Interviewer: The target is an Rpn family recombination-promoting nuclease/putative transposase from Burkholderiaceae: MIPPRFLRAVNNARPHGAHRYDLFGPKIGRRLTLFGRLALDLWVRLETDPHVVTYCERPLCIPDAKPPRVVDFWVRTHDDEKLCLVLQTAEARSVAQGGRLFPAFQLWSQTSSLQLQMIHPRELDDPQVLHENRIMMLRYLAGSYARPVEKLTSDVITACSDGATLAELERRFATVDPMLVRSAVFRLVLRGEVACPALAFEPLGPNTHLEPV

The starting binder is a nanobody: QVQLQESGGGLVQPGGSLRLSCAASGFAFGAVHMSWVRQAPGEGREWVSGISRDGFWKDYADSVKGRFTIARDNVKNTLYLLMDSLKSDDTAVYYCAKHKAPRYITDIDDIDSWGQGTQVTVSS

This is the structural model for those sequences.
Amino acid sequence: MIPPRFLRAVNNARPHGAHRYDLFGPKIGRRLTLFGRLALDLWVRLETDPHVVTYCERPLCIPDAKPPRVVDFWVRTHDDEKLCLVLQTAEARSVAQGGRLFPAFQLWSQTSSLQLQMIHPRELDDPQVLHENRIMMLRYLAGSYARPVEKLTSDVITACSDGATLAELERRFATVDPMLVRSAVFRLVLRGEVACPALAFEPLGPNTHLEPV
Amino acid sequence: QVQLQESGGGLVQPGGSLRLSCAASGFAFGAVHMSWVRQAPGEGREWVSGISRDGFWKDYADSVKGRFTIARDNVKNTLYLLMDSLKSDDTAVYYCAKHKAPRYITDIDDIDSWGQGTQVTVSS
């Protein structure tokens, strides 16, 4: 395991007008503060995407940027490391017209083996049901973070081999805290080891169907 | 059964452009990562570009970065590769490739299915 390149956000001051979200990140094992809905939306993707191993919010300021510009996330995937910039309105306009944002910083990131990824806000516009389901799953993982679930996750995979509803899994593991059972199921879904076909279409509940990938 | 059908290859001059398409069926296209892989005559298969299941993450081999663009349409179950500024070194059979797990988009060893391929020839 390669240690994280960035561990803590640079500056936690709230930008003018931005809503503050205080969260727990299961992949990073700590609390974090995010500012603005777009940062939250990206964070939900990072925490729920099996391609993403770990991340750090606001890992650095772009040198010599005026006005000051903070990188939104550093991300380690199973393939590489990325710096993510969620484009602001003027930045998106500049890119659409063929402009290059922060060319010296882009060169620096390439030579540091960091892929600079610019993200248009519309790329973060997920269906509301999917967003709410992901938030719910992340709350379960946060609530049970300190409790070991490795043995339980193995047993849940086996129990899903012919398909099962969430209620059926909770009954099968009735001697285990129901919160831990749901956390194990949701961890497997977020890892891509169990499929939840209706995740983007229906709220999670007792009749939610789970099946092998 | 997984079915991947590439199209859009052909003969072009250096500096030219092509758009490859891949029609997918027999699996949940939007649930898996996809890649383009190419094989030049007498060479092994080379990973060219990959895209995550929701299209959010994209990556490219250094040899094509800045010239090729990968895209997917999860409504039409179609994968694309837009190829600009083509060079003779790009001459190869291009394969649409399906990843087995939602973890990797660059690892050719993670690919469990690919199509018959489409020939791209760049010659002056």
């Amino acid at each position: 395991m390669i240690p994280p390149r960035f561990l803590r956000a640079v500056n936690n001051a709230r930008p003018h007008g931005a809503h503050r979200y205080d969260l727990f990140g299961p992949k990073i094992g700590r609390r974090l503060t995010l500012f603005g809905r777009l940062a939250l939306d990206l964070w939900v993707r990072l925490e729920t995407d099996p391609h993403v191993v770990t991340y750090c919010e606001r890992p650095l300021c772009i040198p010599d940027a005026k006005p000051p510009r903070v990188v939104d996330f550093w991300v380690r995937t199973h393939d590489d490391e990325k710096l993510c910039l969620v484009l602001q309105t003027a930045e998106a306009r500049s890119v659409a017209q063929g402009g290059r944002l922060f060319p010296a910083f882009q060169l620096w990131s390439q030579t540091s083996s960091l892929q600079l990824q610019m993200i248009h806000p519309r790329e973060l516009d997920d269906p509301q049901v999917l967003h709410e389901n992901r938030i719910m799953m992340l709350r379960y993982l946060a609530g049970s973070y300190a409790r070991p679930v490795e043995k339980l996750t193995s047993d849940v995979i086996t129990a899903c081999s012919d398909g099962a509803t969430l209620a059926e899994l909770e009954r099968r593991f009735a001697t285990v805290d129901p919160m831990l059972v749901r956390s194990a199921v949701f961890r497997l879904v977020l890892r891509g080891e169990v499929a939840c076909p209706a995740l983007a279409f229906e709220p999670l509940g007792p009749n939610t169907h789970l099946e092998p990938v | 059964q997984v079915q991947l059908q590439e199209s859009g290859g052909g003969l072009v001059q250096p500096g030219g452009s092509l758009r490859l398409s891949c029609a997918a069926s027999g699996f949940a296209f939007g649930a898996v990562h996809m890649s383009w892989v190419r094989q030049a005559p007498g060479e092994g298969r080379e990973w060219v570009s990959g895209i995550s299941r929701d299209g959010f993450w994209k990556d490219y081999a250094d040899s094509v970065k800045g010239r090729f663009t990968i895209a997917r349409d999860n409504v039409k179950n179609t994968l694309y590769l837009l190829m600009d500024s083509l060079k003779s070194d790009d001459t190869a059979v291009y394969y649409c490739a399906k990843h087995k797990a939602p973890r990797y988009i660059t690892d050719i060893d993670d690919i469990d299915s690919w199509g018959q391929g489409t020939q791209v020839t760049v010659s002056s």

Where do they meet?

Designer: The nanobody's CDR2 loop lies against a largely hydrophobic target patch that includes L42, L46, I119 and L124, with R45 alongside. CDR3 meets the target loops around H51, D79 and G192. Numbering is sequential along each chain, not by an antibody scheme. All structures and outcomes here are computed predictions, with no experimental confirmation.

Interviewer: What does the replacement D54W do in CDR2?

Designer: It brings a large predicted loss. Binder D54 forms a salt bridge with target R45, and with tryptophan the model cannot place the nanobody reliably. Losing the charge, adding bulk, or both could be responsible.

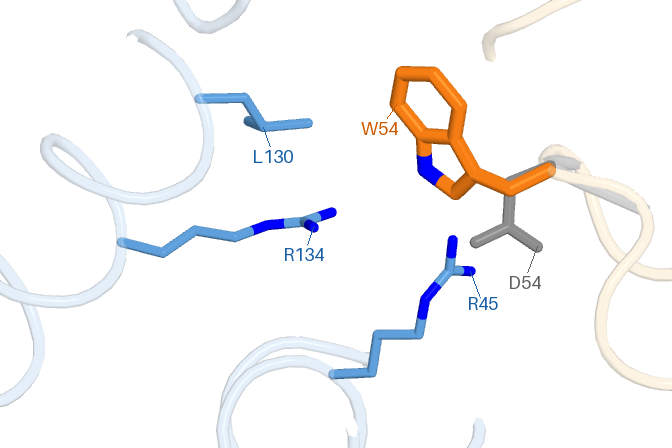
D54W overlaid on the earlier pose near target R45, L130 and R134, with the old side chain gray, the new one orange and target residues blue. In every panel, a dashed line is a polar contact in that particular model; some don't hold up in repeat predictions, and the text doesn't count them.

Interviewer: And W57Q+D59E, in the same loop?

Designer: That design is a far poorer predicted binder. Binder W57 nestles among target L46, H51, V52, V75, K82, C84 and Q117 and hydrogen bonds to D49, while binder D59 sits near the like charge of target D80. No dependable pose emerges. I suspect the missing ring, but the pair cannot isolate it.

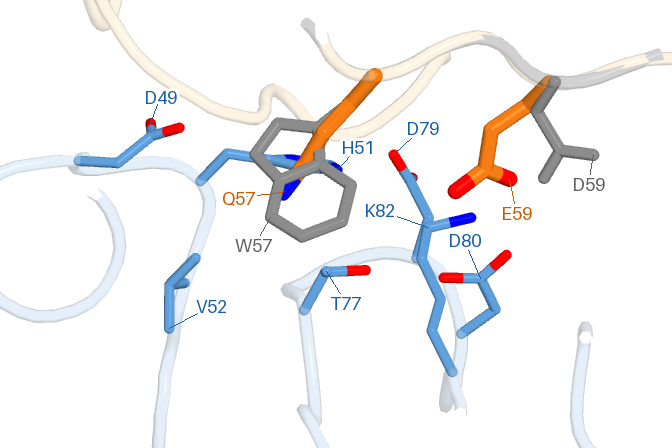
W57Q+D59E overlaid on the earlier pose, with target D49, H51, D80 and K82.

Interviewer: How does R53K+I105Y fare?

Designer: The modelled interaction gets much weaker. Binder R53 in CDR2 rests on target P50, while I105 in CDR3 lies against target H51 and makes a backbone hydrogen bond to D79. The new contacts are uncertain, and either replacement could be at fault.

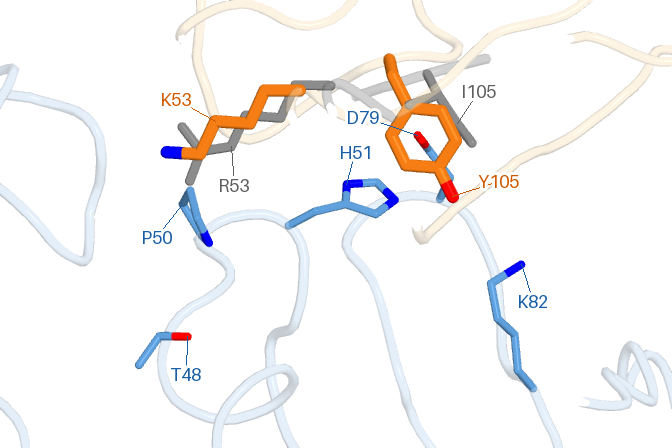
R53K+I105Y with target P50, H51 and D79.

Interviewer: What about R103N in CDR3?

Designer: It is expected to hurt badly. The arginine forms a salt bridge with target E193, touches H78 and makes a backbone hydrogen bond to H51. The variant has no settled pose, perhaps because a short, neutral asparagine cannot span those target loops.

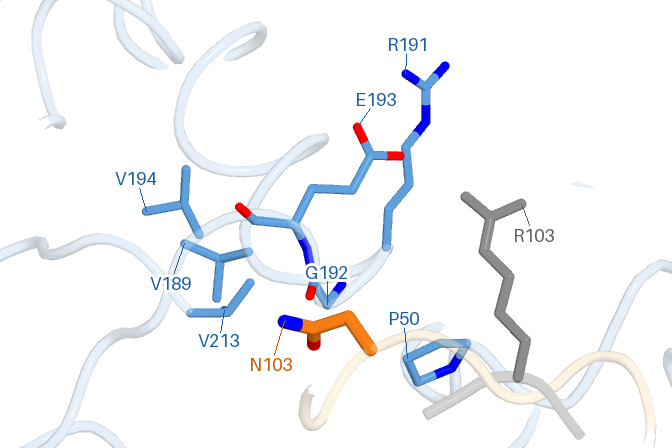
R103N overlaid on the earlier pose, near target R191, G192 and E193.

Interviewer: Further along that loop, T106E?

Designer: It is far less likely to bind, by the model. The threonine sits against target D79, hydrogen bonding through both backbone and side chain. Glutamate gives no trustworthy arrangement, and a negative charge beside target D79 and D80 is plausibly repelled.

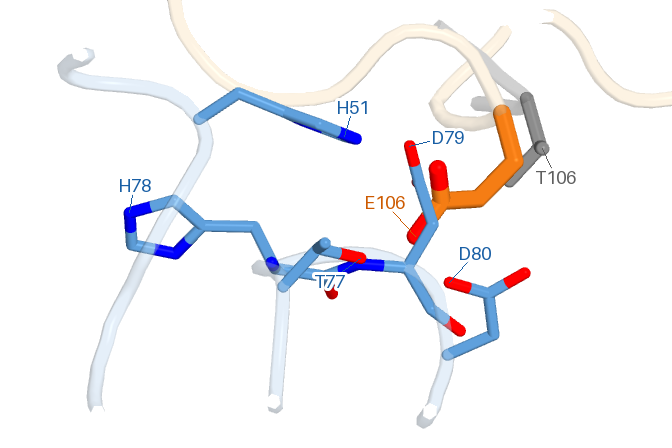
T106E overlaid on the earlier pose, beside target H78, D79 and D80.

Interviewer: What happens with W57D+Y104T?

Designer: The predicted loss is large. The binder gives up both the tryptophan lying among target L46, H51 and C84 and the CDR3 tyrosine resting on target H78. Small polar residues probably cannot cover those surfaces, though there is no reliable pose and the two effects cannot be separated.

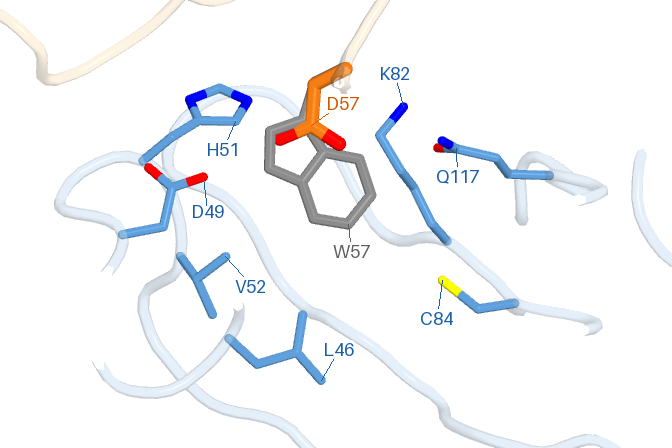
W57D overlaid on the earlier pose, among target L46, D49, H51 and C84.

Interviewer: And R53K+Y104F?

Designer: It is a much poorer predicted binder. The original residues touch target P50 and H78, respectively, and the model cannot position the variant with confidence. Those contacts do not explain why such conservative replacements cost so much. R53K appears in both this pair and an earlier losing one, but never alone.

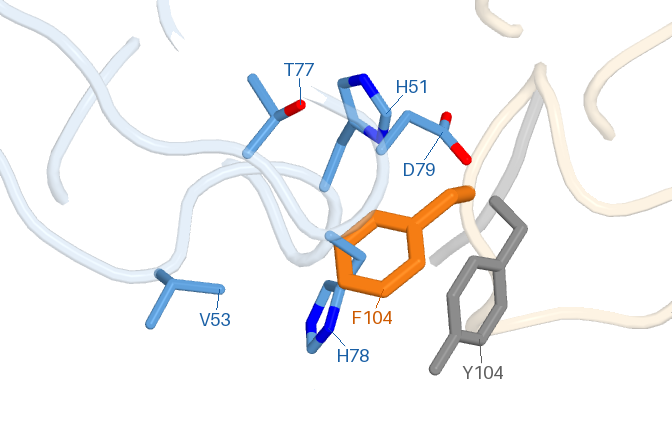
Y104F overlaid on the earlier pose, near target H51, H78 and D79.

Interviewer: What does Y104P do by itself?

Designer: The modelled interaction weakens sharply. The aromatic ring against target H78 is gone, and no clear pose remains. Proline also restricts the backbone, which may distort the neighbouring CDR3 residues that hydrogen bond to the target.

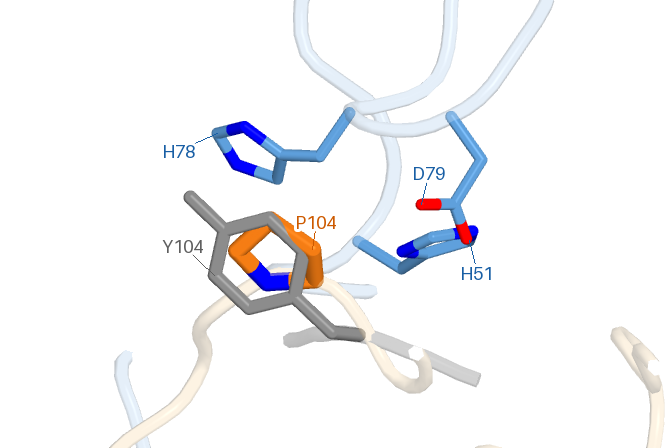
Y104P with target H51, H78 and D79.

Interviewer: How about P102F, also in CDR3?

Designer: By the model, binding becomes much less likely. The proline fits against target P50 and G192, its backbone hydrogen bonded to that of H51. Phenylalanine leaves the placement unresolved; it may be too bulky, or loosen the loop. The starting design is still the running best.

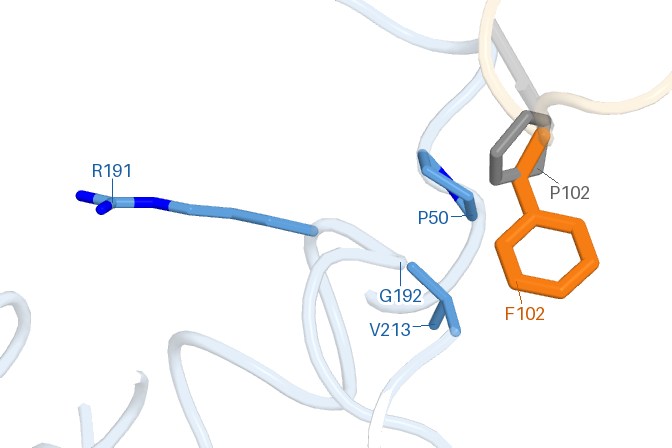
P102F with target P50, R191, G192 and V213.

Interviewer: What comes of R53L+T106N?

Designer: Predicted binding is about the same, so neither is kept. Leucine still touches target P50, and asparagine touches target D79 without threonine's hydrogen bonds. Elsewhere, binder D54 gains a salt bridge with target R134, and binder A31 meets target A195. Against that, binder D59 nears the like charge of target D79, and binder F56 loses its backbone hydrogen bond to target Q117 and its contact with E123. These shifts may cancel.

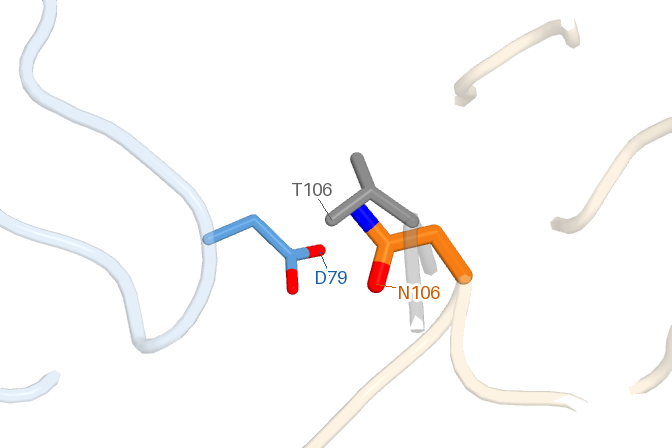
T106N beside target D79.

Interviewer: And V32Y+A101S?

Designer: This gives a large predicted gain and becomes the running best. Neither position 32 in CDR1 nor 101 in CDR3 contacts the target consistently, before or after, but binder D59 gains a salt bridge with target K82. The pair may act indirectly by shaping the loops, and neither replacement can be credited alone.

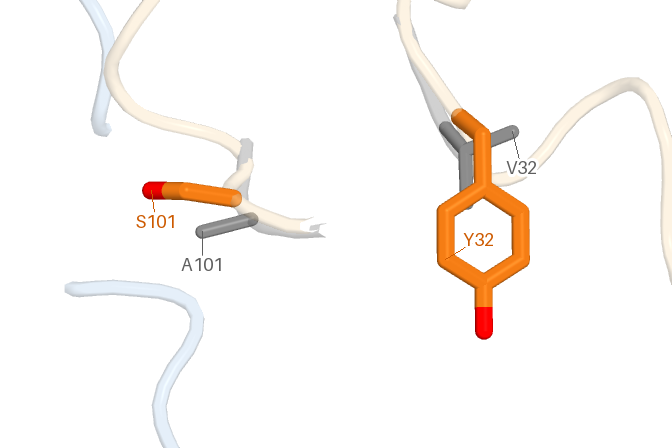
V32Y+A101S, with no target residue close enough to be drawn.

Interviewer: On that background, what does D107R do?

Designer: It is expected to help, and it is carried forward. Both residues only graze target D79 from CDR3, so direct contacts do not explain it. Swapping a negative charge for a positive one near that acidic target loop may improve the electrostatics.

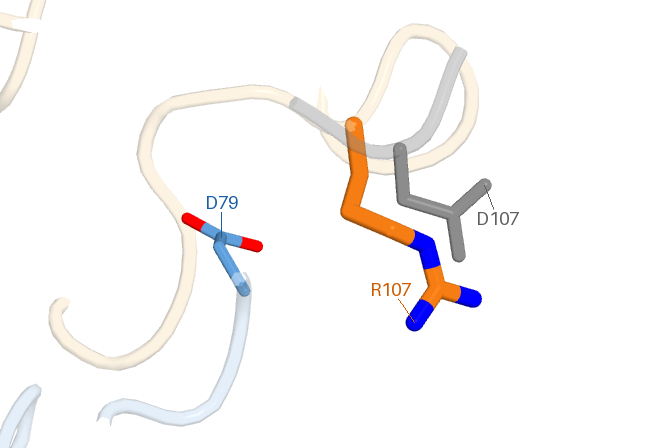
D107R near target D79.

Interviewer: Back in CDR2, what about R53W?

Designer: The modelled interaction gets stronger, making this the running best. The arginine by now only brushes target P50, whereas tryptophan lies against target L130 and A200. That hydrophobic contact seems to outweigh binder D54 now being near the like charge of target D126.

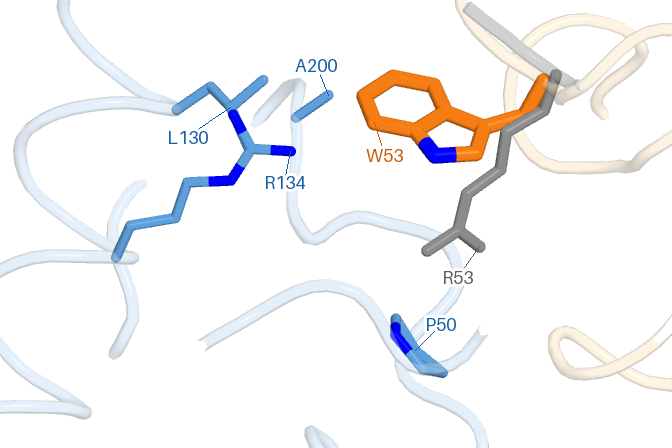
R53W with target P50, L130, R134 and A200.

Interviewer: How does W57L compare?

Designer: It is a far poorer predicted binder. In the running best, the tryptophan contacts target L46, H51, K82, C84 and Q117 and hydrogen bonds to D49. Leucine yields no convincing pose, which suggests that hydrophobicity is insufficient without the broad ring or its hydrogen bond donor.

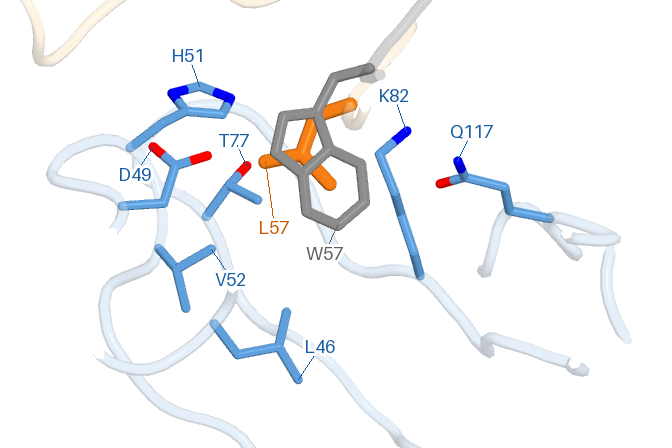
W57L among target L46, D49, H51 and K82.

Interviewer: What about G30Q in CDR1?

Designer: There is essentially no predicted change, and glycine stays. Glutamine settles against target F201, which glycine scarcely reaches. The extra contact may be too modest to repay ordering a flexible side chain.

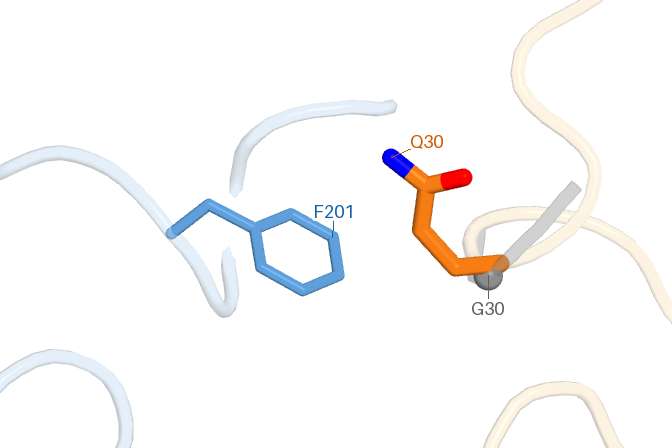
G30Q beside target F201.

Interviewer: And F56K in CDR2?

Designer: That is expected to hurt greatly. The phenylalanine is tucked against target L42, R45, I119, E123 and L124, with a backbone hydrogen bond to Q117. The model finds no firm placement with lysine, whose charge probably suits neither the hydrophobic patch nor target R45.

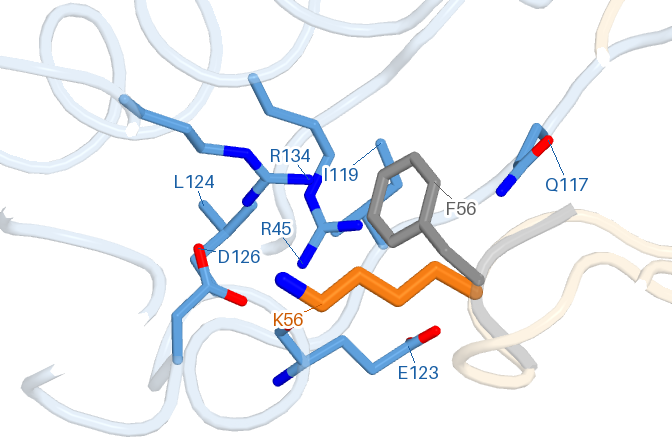
F56K overlaid on the earlier pose, near target R45, I119, E123 and L124.

Interviewer: What does Y104H do?

Designer: It is about as likely to bind, by the model, so tyrosine remains. Histidine keeps the contact with target H78, and also touches and hydrogen bonds to D79. A polar aromatic ring appears to be an adequate substitute, though the added bond brings no evident advantage.

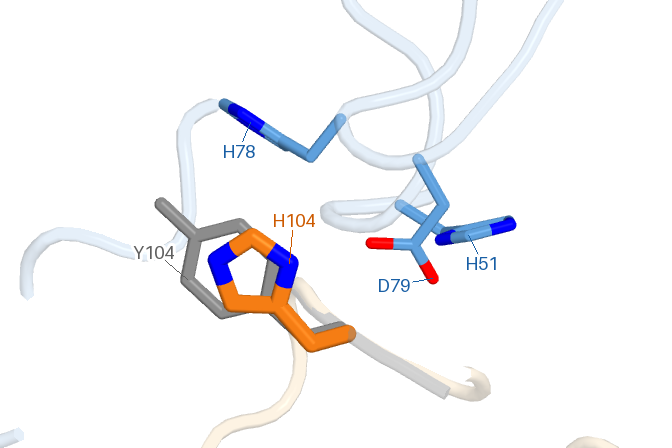
Y104H with target H51, H78 and D79.

Interviewer: And W57N?

Designer: It produces a large predicted loss. Asparagine touches target H51 and hydrogen bonds to K82, but loses tryptophan's contacts with target L46, C84 and Q117 and its bond to D49. The salt bridge from binder D59 to target K82 also goes. A small amide apparently cannot fill this space.

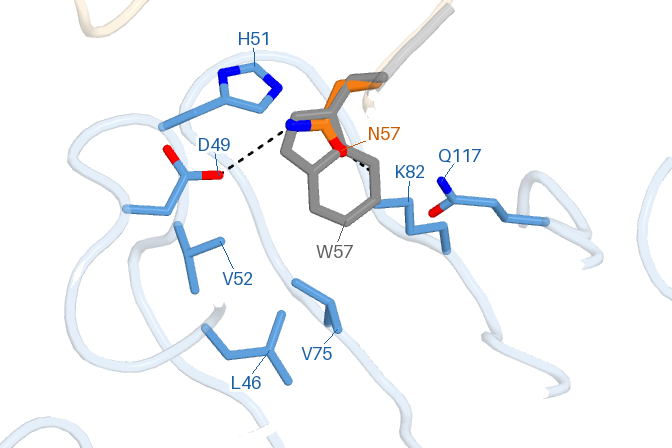
W57N among target L46, D49, H51 and K82.

Interviewer: Which design comes out best overall?

Designer: The one carrying V32Y+R53W+A101S+D107R, a far better predicted binder than the start, with a confidently modelled interface: QVQLQESGGGLVQPGGSLRLSCAASGFAFGAYHMSWVRQAPGEGREWVSGISWDGFWKDYADSVKGRFTIARDNVKNTLYLLMDSLKSDDTAVYYCAKHKSPRYITRIDDIDSWGQGTQVTVSS

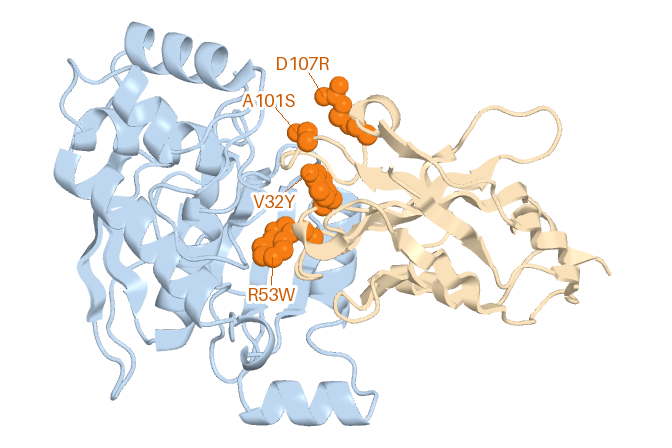
The whole final complex, with the target pale blue, the binder pale orange and side chains that differ from the start as orange spheres.

Interviewer: What does this target want from a binder?

Designer: The predictions favor an aromatic CDR2: F56 on the hydrophobic patch around target L42, I119 and L124, W57 against target L46 and H51 with a bond to D49, and W53 reaching target L130 and A200. Beside them, the binder's acidic D54 and D59 pair with target R45 and K82.

In CDR3 they favor compact P102, long R103, tyrosine or histidine at 104 against target H78, and I105 and T106 hydrogen bonding to target D79. In the final design, binder R103 bonds to the backbone of target R191 instead of pairing with E193, so its reach may matter more than that salt bridge. Arginine is preferred to aspartate at 107, and Y32 with S101 is favored despite making no lasting contact.

They argue against shrinking binder W57, putting lysine at 56 or glutamate at 106, placing bulky aromatics at 54 or 102, shortening R103, or introducing proline at 104.